# Mutating a nanobody against UPF0235 protein CMH61_00180

The target is UPF0235 protein CMH61_00180, from the DPANN group.

Target sequence: MSINLSKYITNSTLKVRVVPNSSRTELVEENNQLKLYLKSVPEKGKANRELVRYFRRCLKLSVEIISGKTSRNKVLRIL

Starting nanobody, numbered sequentially along the chain: QVQLVESGGGLVQAGGSLRLSCAASGITSEIGNMAWYRQDPGKQRALVARIYLSGLPLYDDSVKGRFTISRDNAKNTVHLQMNSLKPEDTAVYYCNAFSLRDREEYWGQGTQVTVSS

Backbone model:
Amino acid sequence: MSINLSKYITNSTLKVRVVPNSSRTELVEENNQLKLYLKSVPEKGKANRELVRYFRRCLKLSVEIISGKTSRNKVLRIL
Amino acid sequence: QVQLVESGGGLVQAGGSLRLSCAASGITSEIGNMAWYRQDPGKQRALVARIYLSGLPLYDDSVKGRFTISRDNAKNTVHLQMNSLKPEDTAVYYCNAFSLRDREEYWGQGTQVTVSS
């Protein structure tokens, strides 16, 4: 499913809500918000690495987490 | 740190085309996204198009379908192909780049685009 990411990009940043310990890794749009399901358990570092890998491999975007490294509410910079 | 030099501006008839180019020099090994902005007299600079490191483009609605942004990562250049130009496209166009090393934006000097009716 293709999401129009441009709708969510402000100053080259994206806000996403992370849902860990999921059966699959997938970015979805719910209630005009981006939600990212991750397979990783909710351990610090594992979900963040999976997030960056997902964007790089599946969405072809290089991102870095600029806010919310220990939170499910994350702000990403698109590089 | 990073210097940006625009070229390709000028005077063109409505319906015509121009190709803007921007070359980055200095410490360019870590250039991230690059963009073109425009500035009208008395107004703040406004985004026209941005291209991310991956090649993903983002366009202002007013230029979709008419302008194409592209980049050459080996040469650290960004281009804006401007087709079907209209008099309202008249503005100073600025190159912008985000440095991954400095975590800062850099700006070029601007190039004038003038579209006559």
């Amino acid at each position: 499913m293709s999401i129009n990411l441009s709708k969510y990009i402000t100053n080259s940043t994206l806000k996403v809500r992370v849902v860990p310990n999921s059966s699959r890794t997938e970015l979805v749009e719910e209630n005009n918000q981006l939600k990212l399901y991750l397979k990783s358990v909710p351990e610090k570092g594992k979900a963040n690495r999976e997030l960056v890998r997902y964007f790089r491999r599946c969405l072809k975007l290089s991102v870095e987490i600029i806010s919310g490294k220990t939170s499910r509410n994350k702000v990403l910079r698109i590089l | 740190q990073v210097q940006l030099v625009e070229s390709g501006g000028g005077l063109v008839q409505a319906g015509g085309s121009l190709r803007l180019s921007c070359a980055a020099s200095g410490i360019t090994s870590e250039i991230g996204n690059m963009a073109w902005y425009r500035q009208d007299p008395g107004k703040q600079r406004a985004l026209v198009a941005r291209i991310y490191l991956s090649g993903l483009p983002l366009y202002d609605d007013s230029v979709k379908g008419r302008f194409t942004i592209s980049r050459d990562n080996a040469k650290n250049t960004v281009h804006l192909q401007m087709n079907s130009l209209k008099p309202e496209d008249t503005a100073v166009y600025y190159c912008n780049a985000f440095s991954l090393r400095d975590r800062e934006e850099y700006w070029g000097q601007g190039t004038q685009v003038t579209v006559s009716s």

All structures and binding effects described here come from prediction, not experiment.

## G32N and L53G

What happens when the binder gains an amide in CDR1 and loses a leucine in CDR2? The mutant ranks far lower than the starting design, our first template, and has no reliable pose. G32 only grazes target L79, while L53 hydrogen-bonds to it backbone to backbone. Glycine could still make that bond, so its loss cannot be assumed.

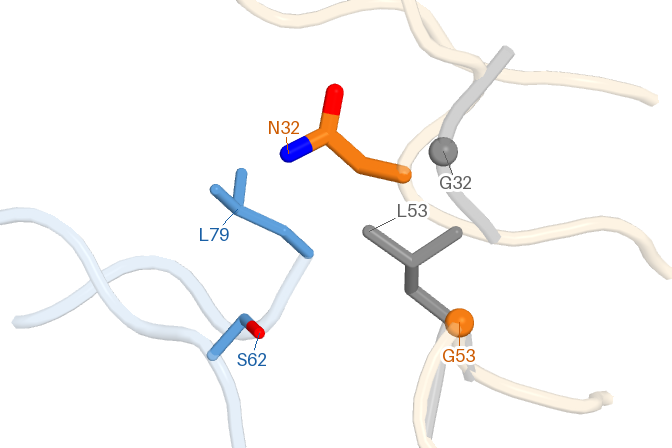
G32N and L53G overlaid on the template's pose near target S62 and L79, with old side chains gray, new ones orange and target residues blue. Each close-up shows one of several predicted models, with close polar atoms joined by dashes; a bond that most other predictions lack is treated as absent in the text.

## N33I and L58K

Can a polar position turn hydrophobic while a hydrophobic one takes a charge? This pair is predicted to destabilize the complex greatly, leaving its geometry uncertain. Isoleucine cannot reproduce N33's hydrogen bond to the backbone of target I78, and lysine puts a charge where L58 rests against target S6. Either could matter.

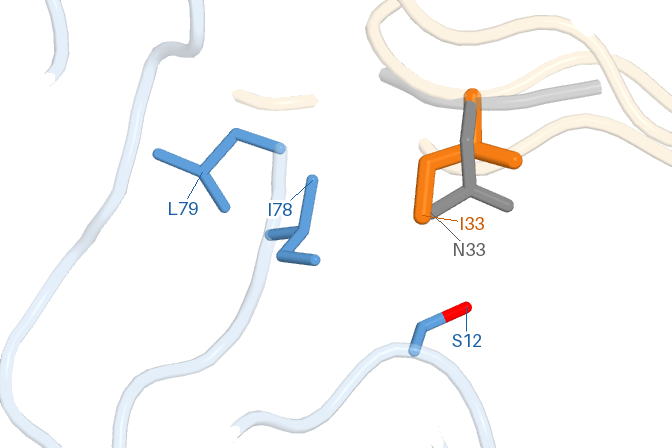
N33I with target S12, I78 and L79.

## G32K and L56R

How do positive charges fare in CDR1 and CDR2? The mutant is a much poorer predicted binder, with no dependable placement. L56 lies against target L61, a hydrophobic partner that offers arginine no countercharge. Lysine also adds considerable bulk beside target L79.

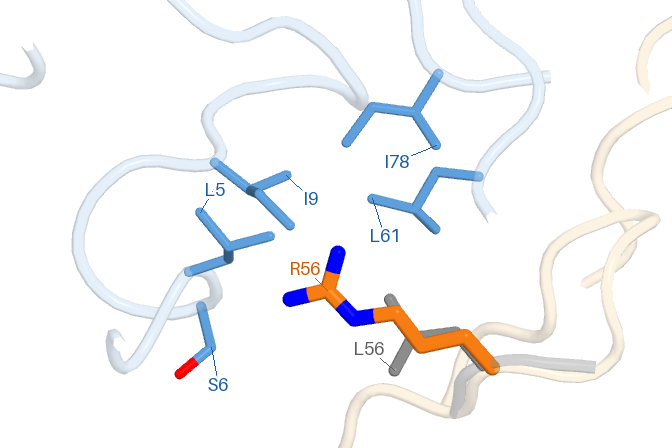
L56R overlaid on the template's pose, with target L5, S6, I9, L61 and I78.

## Y52D, L53F, L56F and L58I

What if CDR2 trades its tyrosine for an acid and reshapes its leucines? The ranking falls steeply, and no trustworthy pose emerges. Y52 hydrogen-bonds to target S12 and covers S12, I78 and L79. Short, charged aspartate seems a poor substitute, though the leucine replacements may contribute.

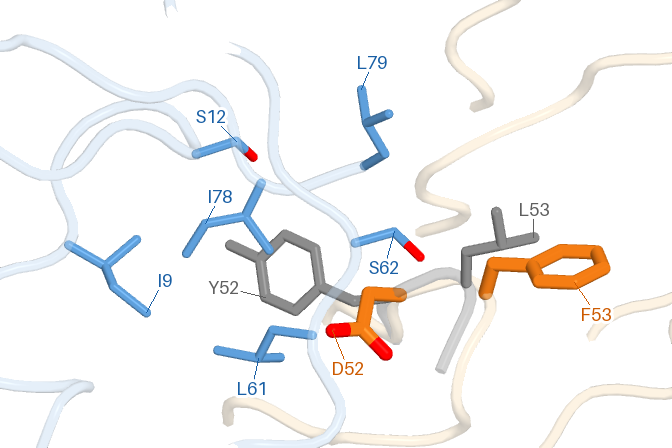
Y52D and L53F overlaid on the template's pose, with target I9, S12, L61, S62, I78 and L79.

## L53F and L56D

Does a ring at 53 go with an acid at 56? Together they are predicted to destabilize the complex severely, and the binding mode is unresolved. Aspartate would bring a carboxylate to target L61's hydrocarbon surface, while phenylalanine might crowd the backbone pairing with target L79.

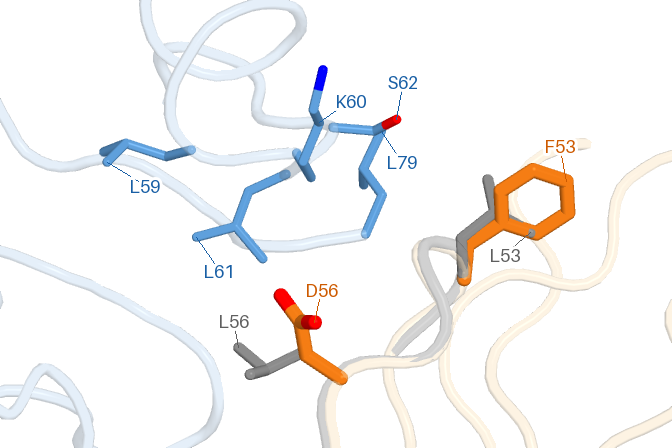
L53F and L56D overlaid on the template's pose, with target L59, K60, L61, S62 and L79.

## G32F, N33E, S54W and L58G

What comes of adding aromatics and an acid while removing a leucine? This mutant ranks far lower and cannot be placed with confidence. Large rings replace G32, beside target L79, and S54, which hydrogen-bonds to target K60's backbone. Crowding is plausible, but the side chains that meet target I78 and S6 change too.

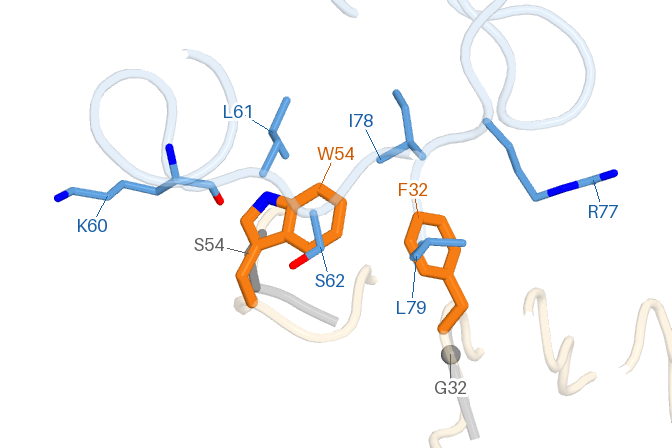
S54W and G32F overlaid on the template's pose, with target K60, L61, S62, R77, I78 and L79.

## S54G

What does removing this CDR2 serine's side chain do? It is predicted to stabilize the complex, and the mutant becomes the template. The hydrogen bond to target K60's backbone gives way to a faint touch, so that contact does not explain the gain. Glycine may let the loop turn more comfortably.

In this template, binder R50 hydrogen-bonds to target S12, L53 also packs against target L79, and L58 reaches target I9. Binder N33 now only skims the surface.

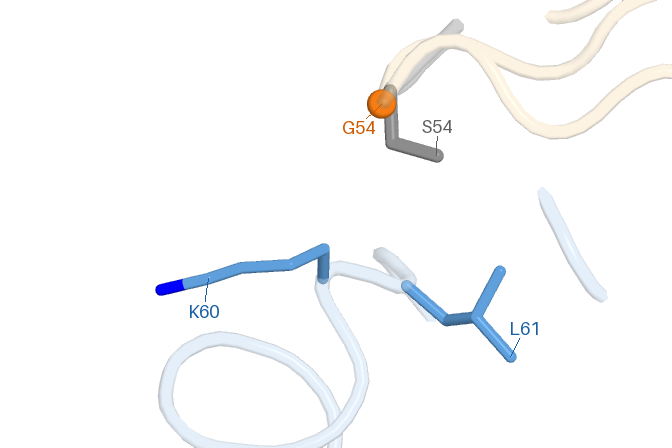
S54G with target K60 and L61.

## Y52N, L56K, F98Y and L100I

How do polar replacements in CDR2 combine with conservative ones in CDR3? The result is a far poorer predicted binder without a credible pose. Asparagine lacks the ring that covers target I78 and L79, and lysine brings charge to target L61. These harsher changes obscure any effect in CDR3, where F98 meets target R77 and L100 meets target L79.

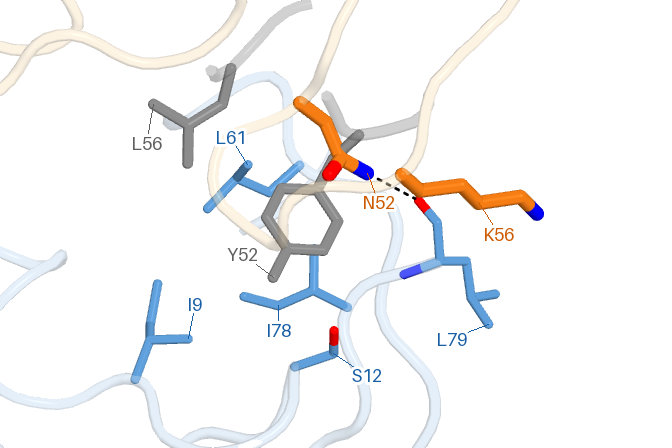
Y52N and L56K with target I9, S12, L61, I78 and L79.

## N33T, G54V, L56M and L100A

What about uncharged replacements across the CDRs? The mutant ranks much lower, and its pose is uncertain. Branched valine may restrict the loop beside target K60, methionine changes the shape presented to target L61, and alanine has less reach toward target L79. None is tested separately, including threonine at the lightly engaged position 33.

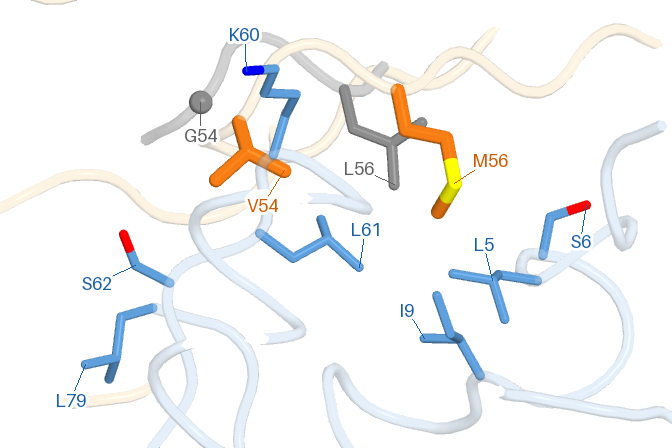
L56M and G54V with target L5, S6, I9, K60, L61, S62 and L79.

## Y52K, L53D, L56I and F98W

Can CDR2 carry opposite charges alongside an isoleucine and a larger CDR3 ring? The set is predicted to destabilize the complex strongly, and the nanobody docks differently. K52 hydrogen-bonds to target S62, and W98 lies against target R77 and L79. However, D53 and I56 make no lasting contact, and the new interactions apparently cannot replace CDR2's hydrophobic packing.

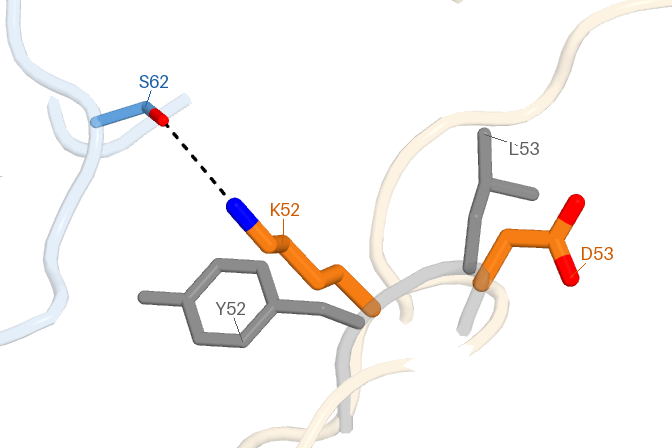
Y52K and L53D with target S62, the old binder overlaid on the new pose.

## R50Y, L53R, L58F and R103K

What follows from moving an arginine within CDR2, adding rings and putting lysine in CDR3? The mutant is a much poorer predicted binder, in a different pose. Y50 exchanges the hydrogen bond to target S12 for one to L79's backbone and packs against target L61 and I78. F58 also finds target L61. Meanwhile, R53 and K103 disengage, so the backbone pairing at 53 and the salt bridge to target E64 disappear.

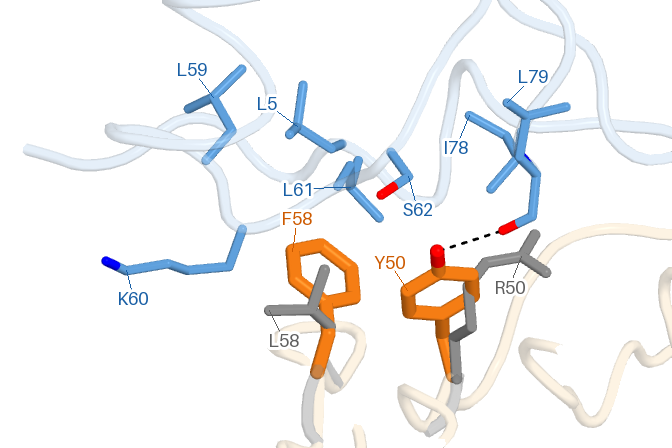
R50Y and L58F with target L5, L59, K60, L61, S62, I78 and L79, the old binder overlaid on the new pose.

## Y52F

How much does this CDR2 tyrosine's hydroxyl matter? Without it, the mutant ranks lower. Phenylalanine still covers target S12, I78 and L79 and adds I9, but it no longer hydrogen-bonds to S12. In this template, the extra packing seems not to repay that loss.

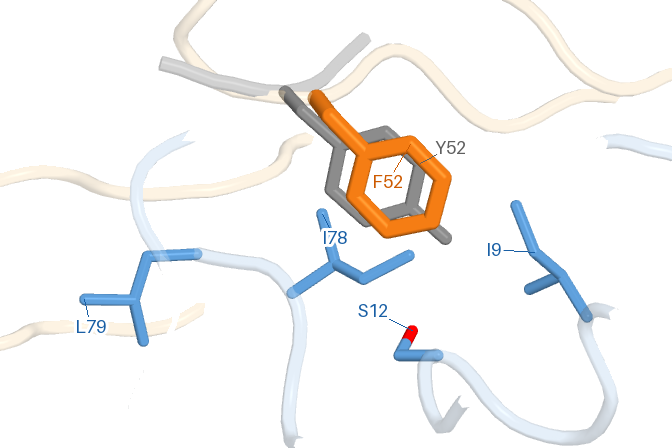
Y52F with target I9, S12, I78 and L79.

## R50W and Y52E

What if CDR2 takes tryptophan at 50 and glutamate at 52? A large destabilization is predicted, with no reliable pose. Both original side chains hydrogen-bond to target S12. Glutamate also replaces a ring with a charge beside target I78 and L79, probably an unfavorable exchange.

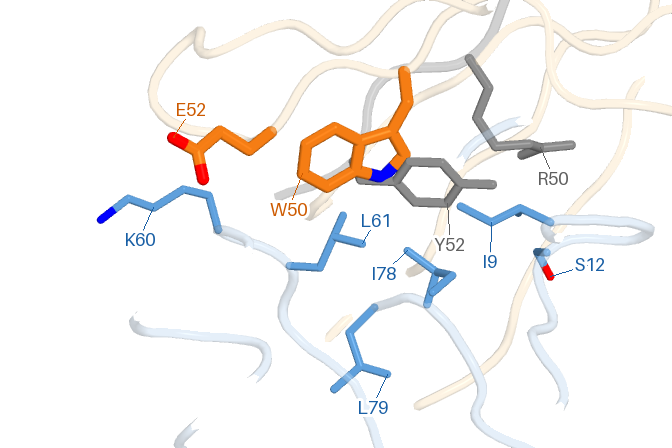
Y52E and R50W with target I9, S12, K60, L61, I78 and L79.

## N33Y, R50Y, L56K and L58F

How does an aromatic-rich surface fare with lysine at 56? It ranks far lower, and its placement is doubtful. The rings may crowd target S6, I9 and S12, while lysine again replaces the leucine facing target L61. Their individual effects remain unknown.

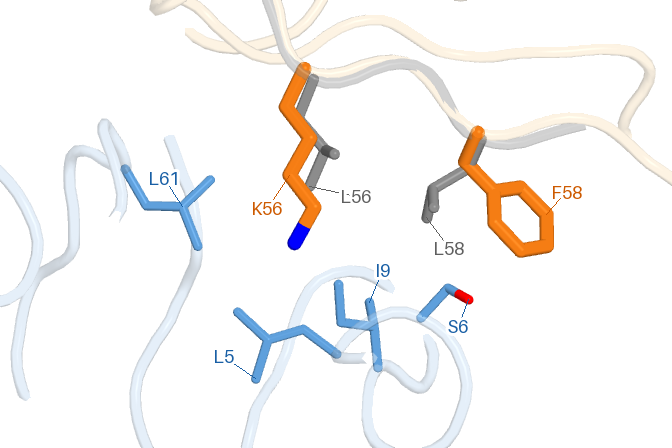
L56K and L58F overlaid on the template's pose, with target L5, S6, I9 and L61.

## L56S

Is a small, neutral side chain enough at this CDR2 position? Serine alone makes a far poorer predicted binder, with no convincing pose. This isolates L56 and suggests that its hydrophobic bulk against target L61 anchors the interface. Every earlier mutant that replaces it also ranks far lower.

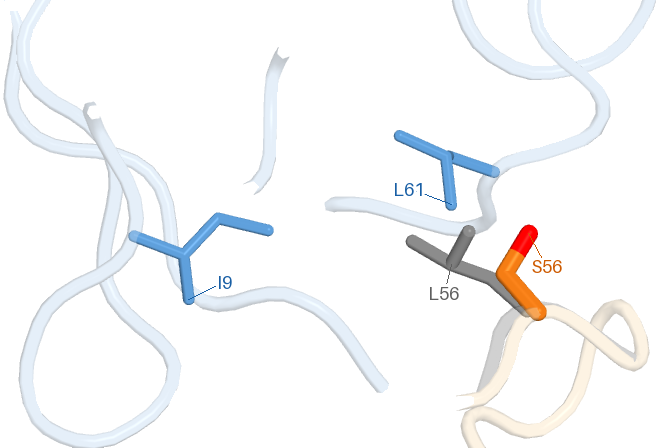
L56S overlaid on the template's pose, with target I9 and L61.

## G32S

What does a small side chain do at this CDR1 glycine? It is predicted to destabilize the complex greatly. Serine still only brushes target L79, but the pose shifts. Binder Y52 loses its packing against target S12, and L53 loses its packing and backbone bond with target L79. Position 32 may need glycine's small size or backbone freedom, which would also fit the asparagine, lysine and phenylalanine mutants.

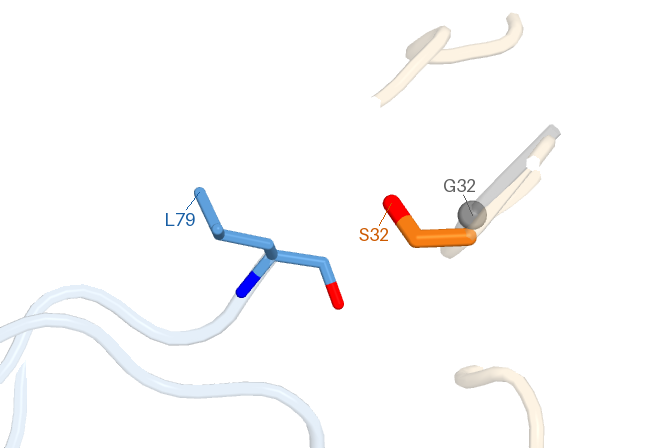
G32S with target L79, the old binder overlaid on the new pose.

## R50Y, Y52I, L56I and R103V

Can tyrosine and branched side chains stand in across CDR2 and CDR3? The mutant ranks much lower and lacks a dependable pose. Both of the template's hydrogen-bond partners for target S12 are replaced, the side chain facing target L61 changes shape, and valine cannot form a salt bridge with target E64.

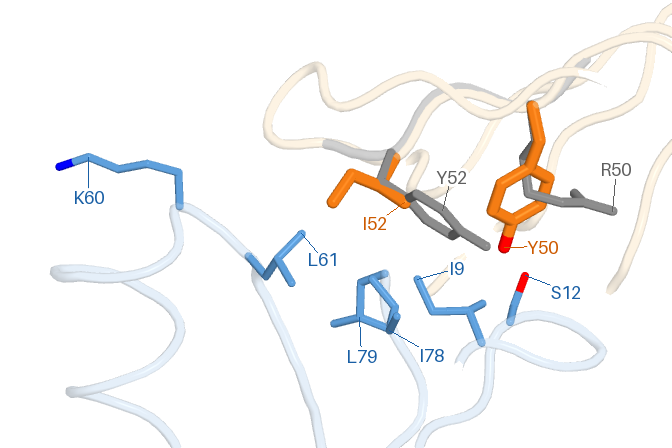
Y52I and R50Y overlaid on the template's pose, with target I9, S12, K60, L61, I78 and L79.

## Y52F, L53G, L58V and F98Y

What if CDR2 is trimmed while CDR3 gains a hydroxyl? The combination is predicted to stabilize the complex and becomes the template. F52 covers target I9, S12 and I78, and V58 keeps I9 but leaves S6. G53 gives up its hold on target L79 and only grazes K60 and L61.

Binder Y98 moves from target R77 to L79, which N33 now packs against too. Binder L56 adds target L5 and S6, and R103 no longer sits near the like charge of target R77. Smaller side chains may allow this repacking, though no single mutation can take the credit. Y52F ranks lower on its own, so its neighbors matter.

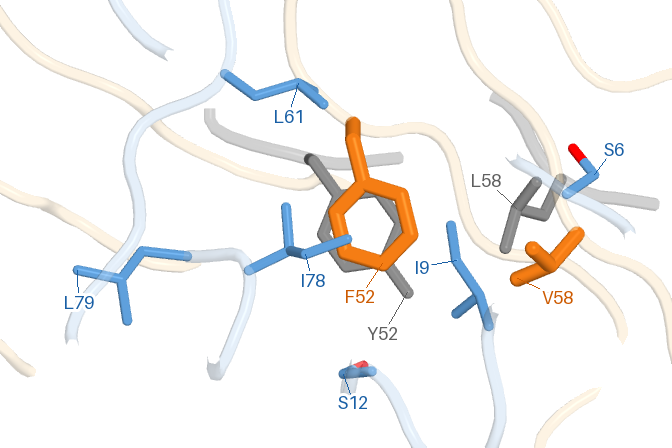
Y52F and L58V with target S6, I9, S12, L61, I78 and L79.

## S29G and G55D

What happens when CDR1 gains a glycine and CDR2 trades one for aspartate? The mutant is a better predicted binder, and both mutations are kept. Neither position touches the target steadily before or after, so their contacts offer no explanation. An effect on loop shape is possible.

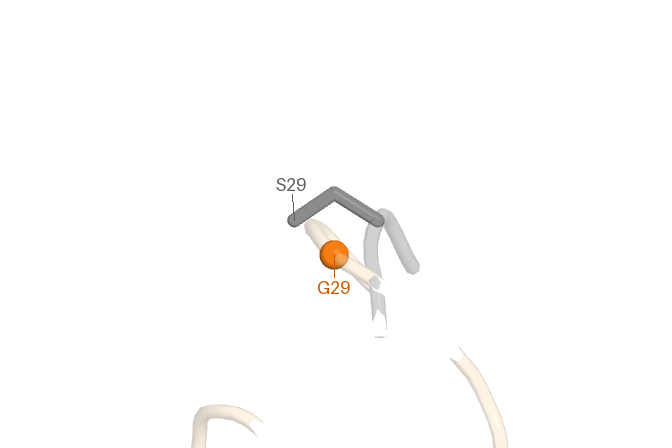
S29G, with no target residue close enough to be drawn.

## What the target favors

That last mutant is the best overall, ranking far higher than the start with a confidently predicted interface. It carries S29G, Y52F, L53G, S54G, G55D, L58V and F98Y.

Final sequence: QVQLVESGGGLVQAGGSLRLSCAASGITGEIGNMAWYRQDPGKQRALVARIFGGDLPVYDDSVKGRFTISRDNAKNTVHLQMNSLKPEDTAVYYCNAYSLRDREEYWGQGTQVTVSS

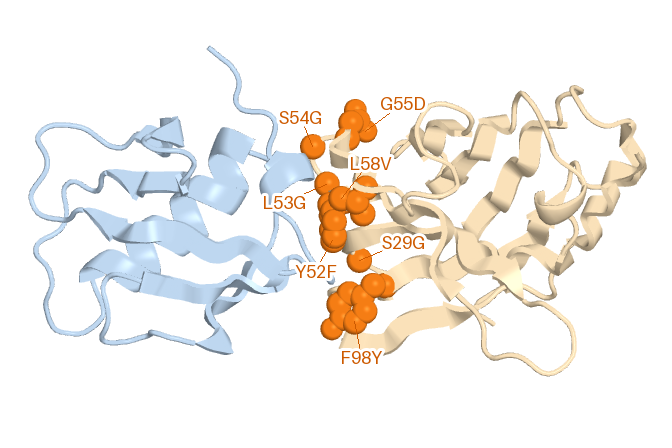
The final complex, with the target pale blue, the binder pale orange and side chains that differ from the start as orange spheres.

The predictions favor a hydrophobic CDR2 face. Binder L56 lies against target L5, S6, I9 and L61, an aromatic ring at 52 covers target I9, S12 and I78, and compact V58 meets target I9. Binder N33, Y98 and L100 gather around the target's terminal L79, with L100 also reaching S62.

Polar contacts complete the fit. Binder R50 hydrogen-bonds to target S12, and R103 forms a salt bridge with target E64, although neither arginine is tested alone. The backbones of binder G54 and P57 bond to target K60's backbone and to S6, respectively.

The clearest preferences are leucine at 56 and glycine at 32 and 54. The predictions argue against polar or charged replacements at 56 and side chains at 32 and, less directly, against losing the ring at 52 or adding bulk at 54.